# Editing a minibinder against a sigma-70 factor

The target is an RNA polymerase sigma-70 factor from Chitinophagaceae, or possibly one domain of it.

Target sequence: MIAALKEDNLLAFNEVYYAYHKKIYHFILRKTKSSFLAEEVTQLTFIKCWNYRASLDENLGIDIQLFRIARTTLVDQLRKTTAYQEKVIHVVNSYLIPQDELWNRMAEKELQQQLAKAMEEMPPMRRKVFEMSRFKGMSYQQIAHELSLSSRTVEAHIFQATRQLRHYLGPLLLAWWIGNH

Starting minibinder: SDDDEELEKVIIKILALFVKKLKLMKSLSPKVKEIIFDVFLDMFDGLISEDNKEKIKAIKKQLSQ

In silico complex, binder last:
């Protein structure tokens, strides 16, 4: 398979893509919780695999080498995003200019609306525990005592509440962080 | 591995910059900003080692200052 790739065999490349593209996608999705990054990193991984096919090690499995390319590609994509965000924040801080006052108000308003929506759709006990912890400032031990729950059960509610909030807020936060695409 | 350590370093930098950007959102309360940070941090679950959890706590603490 790798030898055929080095001979510019497109059929071999298609076989590699078909065999592994879903595995690479799920790897990045689990690592980042982002379908956007999973799609981009997967595509770039296979583009790099083809472009640098002459450098593939025939003594290693293609799967091992694909996952290494995927991991380094993910780091590279995150670094590019980080550098862009650093420049934007530096410019805003240096000039004290409200950056797109309307955009900032819309983003803040949208975040508050999505948070409220996510809270309303939580199971009642999970929402109650989350509110006691995050808005009333109660410790997990205080909450456990008040509700006659174990501290582990309180921790589980908080963990699940955060994951539920990620479902609602995650795409917005990641799009906001990566910038406009 | 070295690649995993490199990814973790990038993620920590992302979290630090995310806090700086959250501080610019003046209509959000500190408690709401902390919730948003916790949600953003959870998007990287399993990618941050126990050794770096104190760094994450220090970054998050900036939202209450």
């Amino acid at each position: 398979m790798i030898a055929a790739l080095k001979e510019d065999n497109l059929l071999a490349f298609n076989e590699v893509y078909y065999a592994y593209h879903k595995k690479i996608y799920h790897f990045i999705l689990r690592k980042t919780k982002s379908s956007f990054l999973a799609e981009e990193v997967t595509q770039l991984t296979f583009i790099k695999c083809w472009n640098y096919r002459a450098s593939l090690d025939e003594n290693l499995g293609i799967d091992i080498q694909l996952f290494r390319i995927a991991r380094t590609t993910l780091v590279d994509q995150l670094r590019k995003t980080t550098a862009y965000q650093e420049k934007v924040i530096h410019v805003v801080n240096s000039y004290l200019i409200p950056q797109d006052e309307l955009w900032n108000r819309m983003a803040e308003k949208e975040l508050q609306q999505q948070l409220a929506k996510a809270m309303e759709e939580m199971p009642p006990m999970r929402r109650k525990v989350f509110e006691m912890s995050r808005f009333k400032g109660m410790s997990y031990q205080q909450i456990a005592h008040e509700l006659s729950l174990s501290s582990r059960t309180v921790e589980a509610h908080i963990f699940q509440a955060t994951r539920q909030l990620r479902h609602y807020l995650g795409p917005l936060l990641l799009a906001w962080w990566i910038g406009n695409h | 591995s070295d690649d995993d350590e490199e990814l973790e370093k990038v993620i920590i930098k992302i979290l630090a910059l995310f806090v700086k950007k959250l501080k610019l959102m003046k209509s959000l309360s500190p408690k709401v900003k902390e919730i948003i940070f916790d949600v953003f941090l959870d998007m990287f679950d399993g990618l941050i080692s126990e050794d770096n959890k104190e760094k994450i706590k220090a970054i998050k603490k900036q939202l209450s200052q």

Every structure and outcome here reflects a prediction model's view of the interface, and none is a laboratory measurement.

## Ser27 to Gly

Changing the binder's Ser27 to Gly increases predicted affinity, and this variant replaces the starting design as the reference. In the loop between the binder's helices, serine hydrogen bonds to the target's Glu108 through its side chain, and to Glu108 and Gln112 through its backbone. Glycine keeps only the backbone bonds, and its flexibility may help the loop settle.

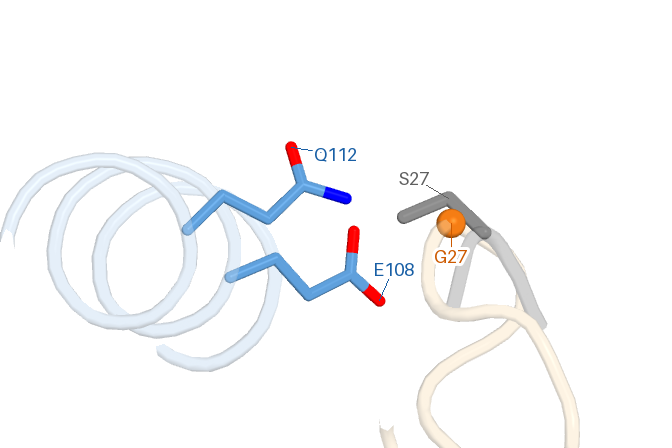
Ser27 to Gly beside the target's Glu108 and Gln112, with the old side chain gray, the new one orange and target residues blue. Here and below, any dashes link polar atoms that lie close in one sampled model; a bond that most other predictions lack is treated as absent in the text.

## Lys21 to Pro

With Lys21 to Pro in helix 1, the model finds binding less likely. Proline still touches the target's Trp176, but gives up lysine's hydrogen bonds to that residue's backbone and to Gln85. Lacking an amide hydrogen, it may also distort the helix.

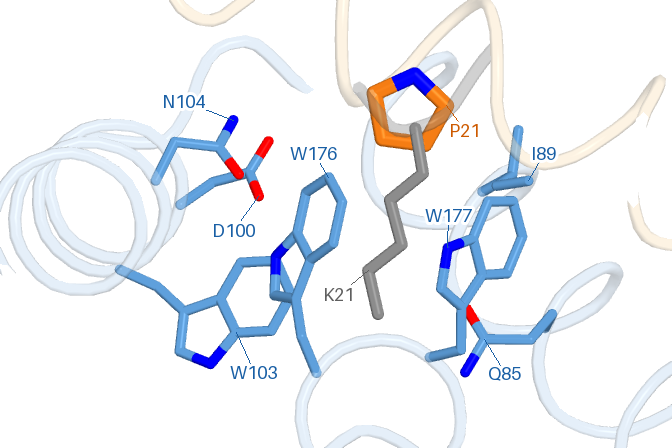
Lys21 to Pro near the target's Gln85, Trp176 and Trp177.

## Ser1 to Asp, Ile14 to Ala and Leu24 to Lys

Together, Ser1 to Asp, Ile14 to Ala and Leu24 to Lys decrease predicted affinity. The binder's first residue makes no lasting contact in either form. In helix 1, Ala14 keeps the target's Trp177 but loses Leu78, while Lys24 leaves the target's Val92 and only grazes Asn104. Reduced hydrophobic packing is a plausible cause, though no single edit can be blamed.

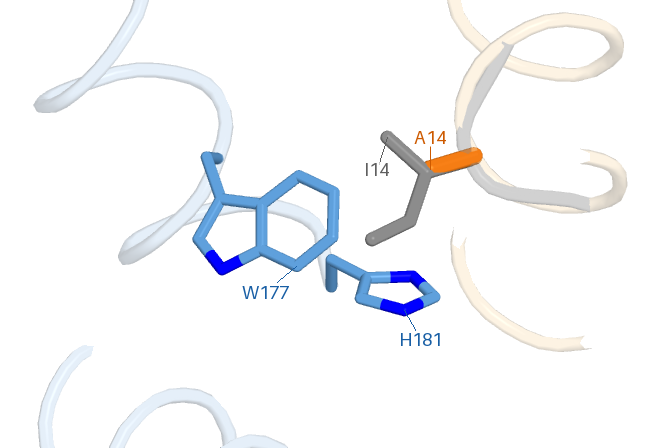
Ile14 to Ala near the target's Trp177 and His181, with the old binder laid onto the new pose.

## Ile14 to Val, Leu17 to Met and Phe18 to Leu

Predicted affinity decreases when Ile14 to Val, Leu17 to Met and Phe18 to Leu are combined. Val14 loses the target's Leu78, and Met17 loses Thr82, Glu86 and Ile89, though both still reach Trp177. Leu18 drops phenylalanine's contacts with the target's Trp176 and Trp177. All the new side chains are hydrophobic, so size and shape seem to matter along this face of helix 1.

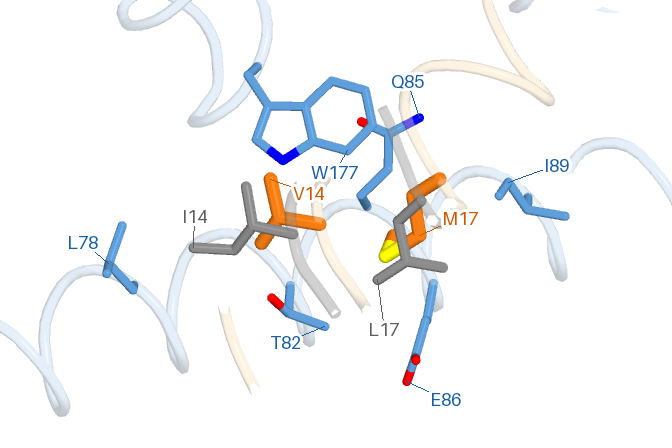
Leu17 to Met and Ile14 to Val beside the target's Leu78, Thr82, Glu86, Ile89 and Trp177.

## Ile35 to His

Ile35 to His makes the design far less likely to bind, by the model. From helix 2, isoleucine rests against the target's Phe130, Arg134 and Phe135. The histidine variant cannot be placed reliably, so its contacts are unknown, but a polar ring probably suits this largely nonpolar patch poorly.

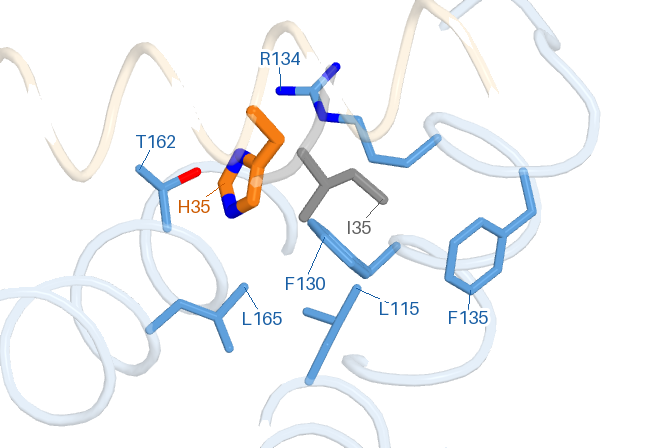
Ile35 to His near the target's Phe130, Arg134 and Phe135.

## Lys31 to Trp

Changing the binder's Lys31 to Trp leaves predicted affinity about level, and the reference stays. Both residues lie against the target's Phe135 from helix 2, but only lysine hydrogen bonds to its backbone. The broad indole ring may compensate for that loss.

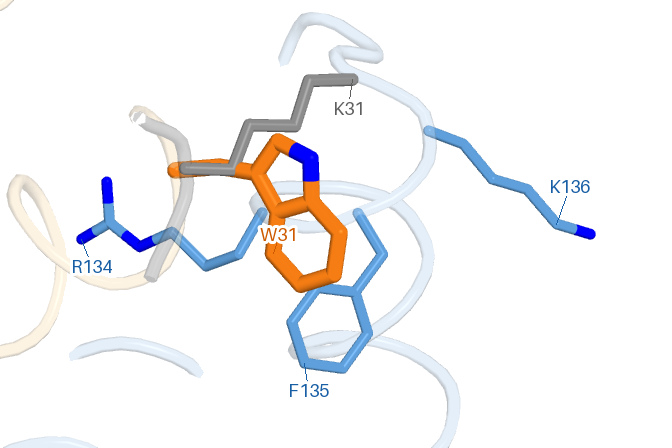
Lys31 to Trp beside the target's Arg134, Phe135 and Lys136.

## Lys13 to Gln

Lys13 to Gln in helix 1 has little effect on predicted affinity and is not kept. Lysine touches the target's Thr82 and forms a salt bridge with Glu86, whereas neutral glutamine holds neither. That charge pair appears dispensable.

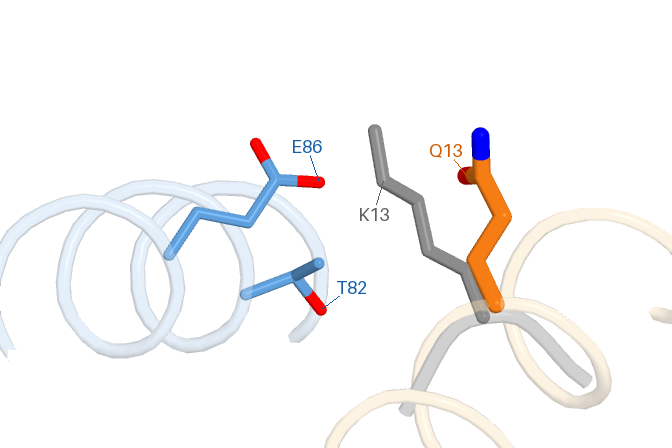
Lys13 to Gln near the target's Thr82 and Glu86.

## Gly46 to Tyr

The model rates Gly46 to Tyr, in helix 2, as less likely to bind. Neither residue engages the target consistently, so local contacts do not explain the result. Farther away, the binder's Lys13 loses the target's Thr82 and Glu86, and its Glu6 no longer packs against Arg79.

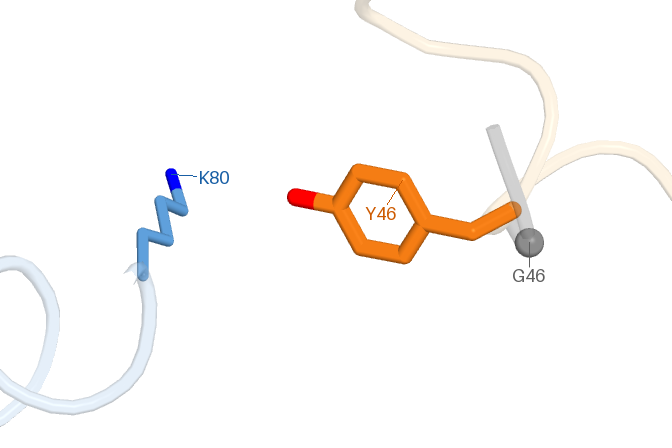
Gly46 to Tyr near the target's Lys80, with the old binder laid onto the new pose.

## Lys26 to Tyr

Predicted affinity increases with Lys26 to Tyr, which joins Gly27 in the reference. This loop position hydrogen bonds to the target's Glu108 through its backbone both before and after. The benefit may be indirect, since the binder's Ile14 now packs against the target's Thr82, and its Lys21 against Gln85.

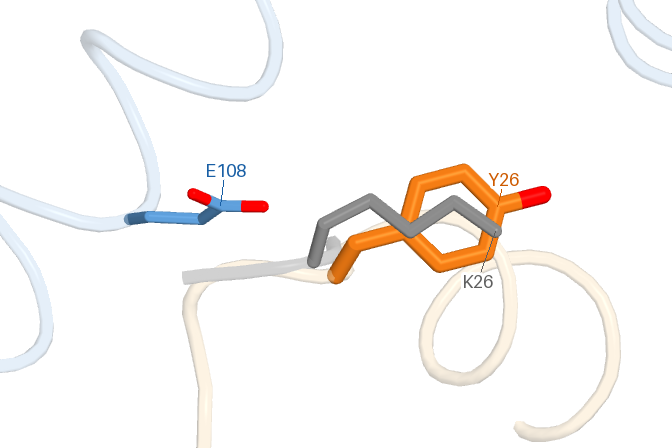
Lys26 to Tyr beside the target's Glu108.

## Asp4 to Glu

Asp4 to Glu, early in helix 1, decreases predicted affinity. Aspartate only brushes the target's Arg71, and the longer glutamate finds no stable partner. The binder's Asp3 also loses the target's Arg71, and its Ile14 loses Thr82, which may matter more than the edited residue's own contact.

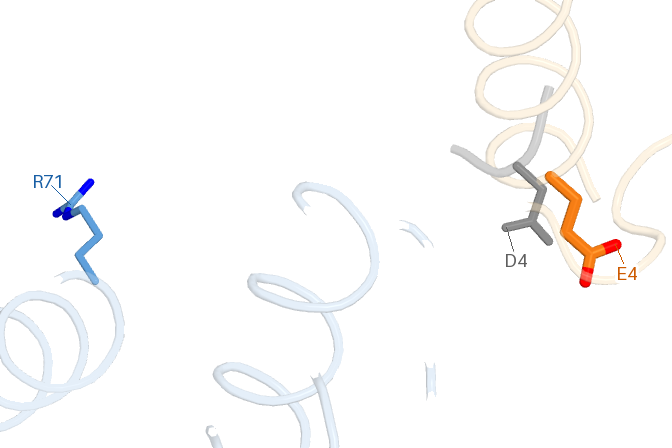
Asp4 to Glu near the target's Arg71.

## Met25 to Leu

Met25 to Leu makes binding more likely, by the model, and is carried into the reference. In the loop, leucine retains the target's Glu108 and Trp176 while trading Ala107 and Leu111 for Asn104. Next door, the backbone of the binder's Leu24 gains a hydrogen bond to the target's Arg105. The shorter, branched side chain may seat the loop better.

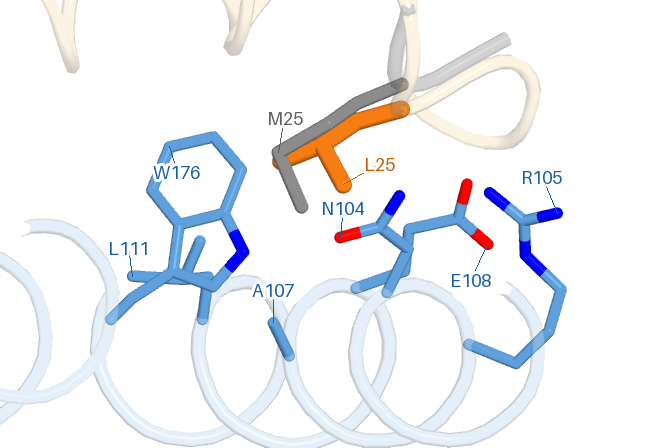
Met25 to Leu among the target's Asn104, Arg105, Ala107, Glu108, Leu111 and Trp176.

## Asp4 to Glu, Ile36 to Leu and Gly46 to Glu

Combining Asp4 to Glu, Ile36 to Leu and Gly46 to Glu increases predicted affinity, and all three enter the reference. Glu4 just skims the target's Arg71. In helix 2, Leu36 meets the target's Leu111 and Leu173, as isoleucine did. Where glycine had no partner, Glu46 lies against the target's Arg30 and forms a salt bridge with the target's Lys31.

That charge pairing is an appealing explanation, but the edits share the credit. Glu4 was unfavorable alone on an earlier reference, so it may simply be a passenger.

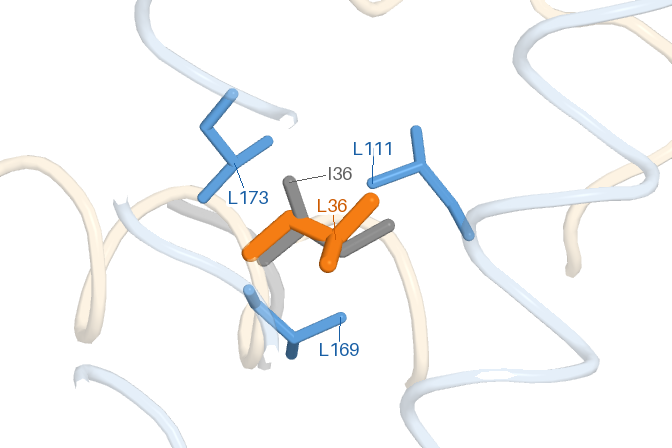
Ile36 to Leu beside the target's Leu111, Leu169 and Leu173.

## Glu46 to Leu

With Glu46 to Leu, predicted affinity decreases. Leucine loses the target's Arg30 and Lys31, and the binder shifts, giving up helix 1 contacts with the target's Leu74, Val75 and Arg79. Since tyrosine also fared poorly here, this basic patch seems to prefer an acid to a bulky, uncharged group.

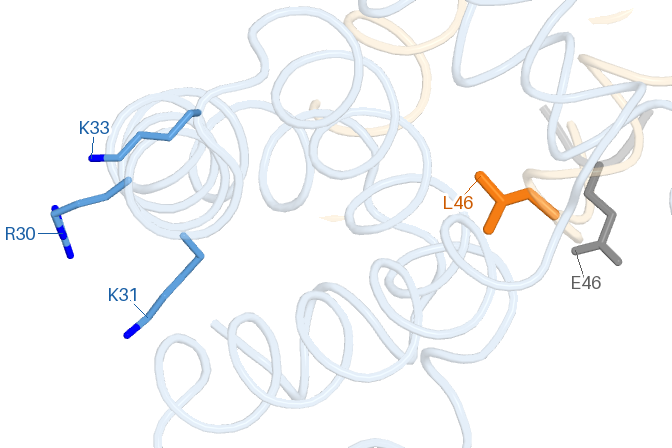
Glu46 to Leu near the target's Arg30, Lys31 and Lys33.

## Leu22 to Met

Leu22 to Met sharply decreases predicted affinity. Both side chains touch the target's Trp176 from helix 1, so that contact does not explain the size of the drop. The binder's Lys13 and Ile14 lose the target's Thr82, and Lys13 also loses Glu86, hinting that leucine helps position the helix.

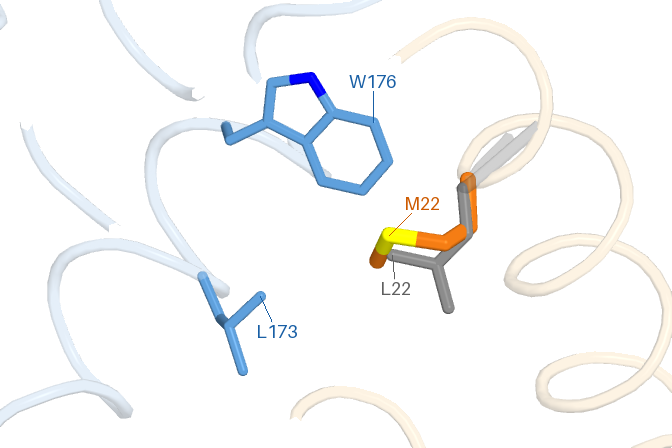
Leu22 to Met near the target's Leu173 and Trp176, with the old binder laid onto the new pose.

## Glu6 to Trp, Lys21 to Phe and Asp38 to Leu

The variant with Glu6 to Trp, Lys21 to Phe and Asp38 to Leu is much less likely to bind, by the model. The binder moves, and Trp6 meets the target's Lys23 and Asp63 instead of Val75 and Arg79. Phe21 touches the target's Trp103 and Trp176 but loses Trp177 and the hydrogen bond to Gln85. In helix 2, Leu38 merely rests on the target's Arg134. With the salt bridges to Arg79 and Arg134 gone, the new packing apparently cannot replace the polar contacts.

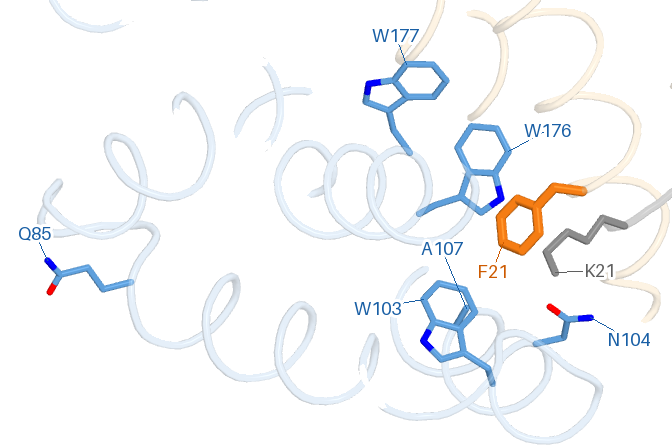
Lys21 to Phe near the target's Gln85, Trp103, Trp176 and Trp177.

## Leu47 to Gly

A large decrease in predicted affinity follows Leu47 to Gly in helix 2. Leucine lies against the target's Lys31, which glycine cannot reach. The binder is repositioned, and helix 1 loses the target's Leu74, Val75 and Arg79. Glycine may both remove an anchor and loosen the helix.

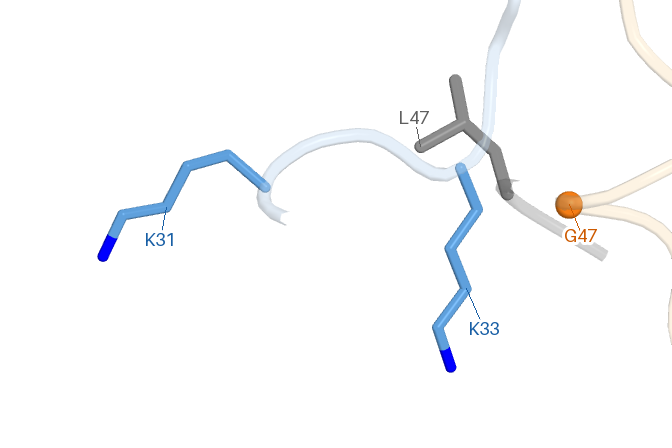
Leu47 to Gly near the target's Lys31 and Lys33.

## Glu6 to Asn, Ile14 to Phe and Leu28 to Phe

Glu6 to Asn, Ile14 to Phe and Leu28 to Phe together decrease predicted affinity greatly. Asn6 only grazes the target's Arg79, with no salt bridge, and Phe14 keeps Leu78 and Trp177 but loses Thr82. In the loop, Phe28 adds the target's Leu111 to Glu108 and Gln112, while the binder's Gly27 loses its hydrogen bond to Gln112. Lost charge or added bulk could be responsible.

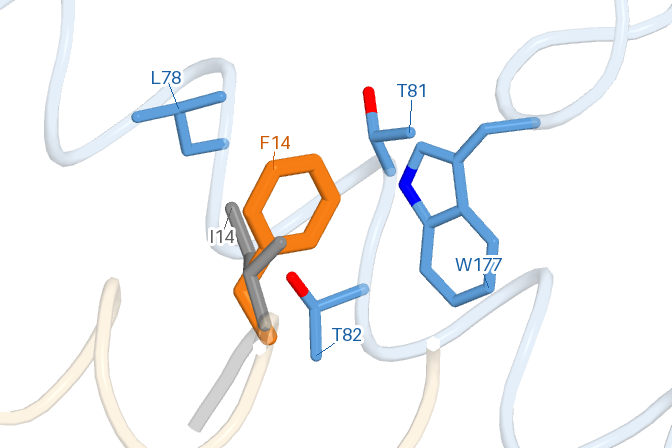
Ile14 to Phe beside the target's Leu78, Thr81, Thr82 and Trp177.

## The resulting design

The best design carries Asp4 to Glu, Met25 to Leu, Lys26 to Tyr, Ser27 to Gly, Ile36 to Leu and Gly46 to Glu. Its predicted affinity is far above that of the start, and its interface is modelled with confidence.

Final sequence: SDDEEELEKVIIKILALFVKKLKLLYGLSPKVKEILFDVFLDMFDELISEDNKEKIKAIKKQLSQ

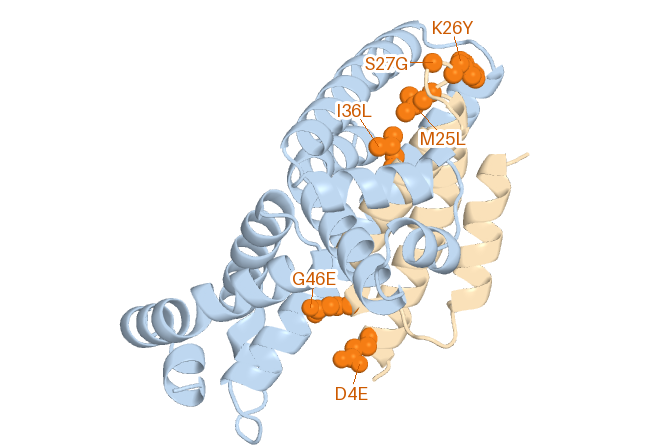
The final complex, with the target pale blue, the binder pale orange and side chains that differ from the start as orange spheres.

## What this target wants

The predictions favor closely fitted hydrophobic side chains on both binder helices. Ile14, Leu17, Phe18 and Leu22 cover the target surface around Leu78, Ile89, Trp176 and Trp177. The binder's Ile35 meets the target's Phe130 and Phe135, while Leu36, the untested Val39 and Phe40 surround its Leu173. In the binder's loop, the favored combination is Leu25, Tyr26 and Gly27, with backbone hydrogen bonds to the target's Glu108 and Gln112.

Around this core, the model favors Glu46 and Leu47 beside the target's Lys31, and Lys21 hydrogen bonding to the target's Gln85. The binder's Glu6 and Asp38, paired with the target's Arg79 and Arg134, also look worth keeping, although they were changed only alongside other edits. Binder positions 13 and 31 appear more tolerant.

The predictions argue against histidine at binder position 35, proline at 21, methionine at 22, glycine at 47 and bulky, uncharged residues at 46. Resizing Ile14 also looks risky, as every combination that did so lowered predicted affinity.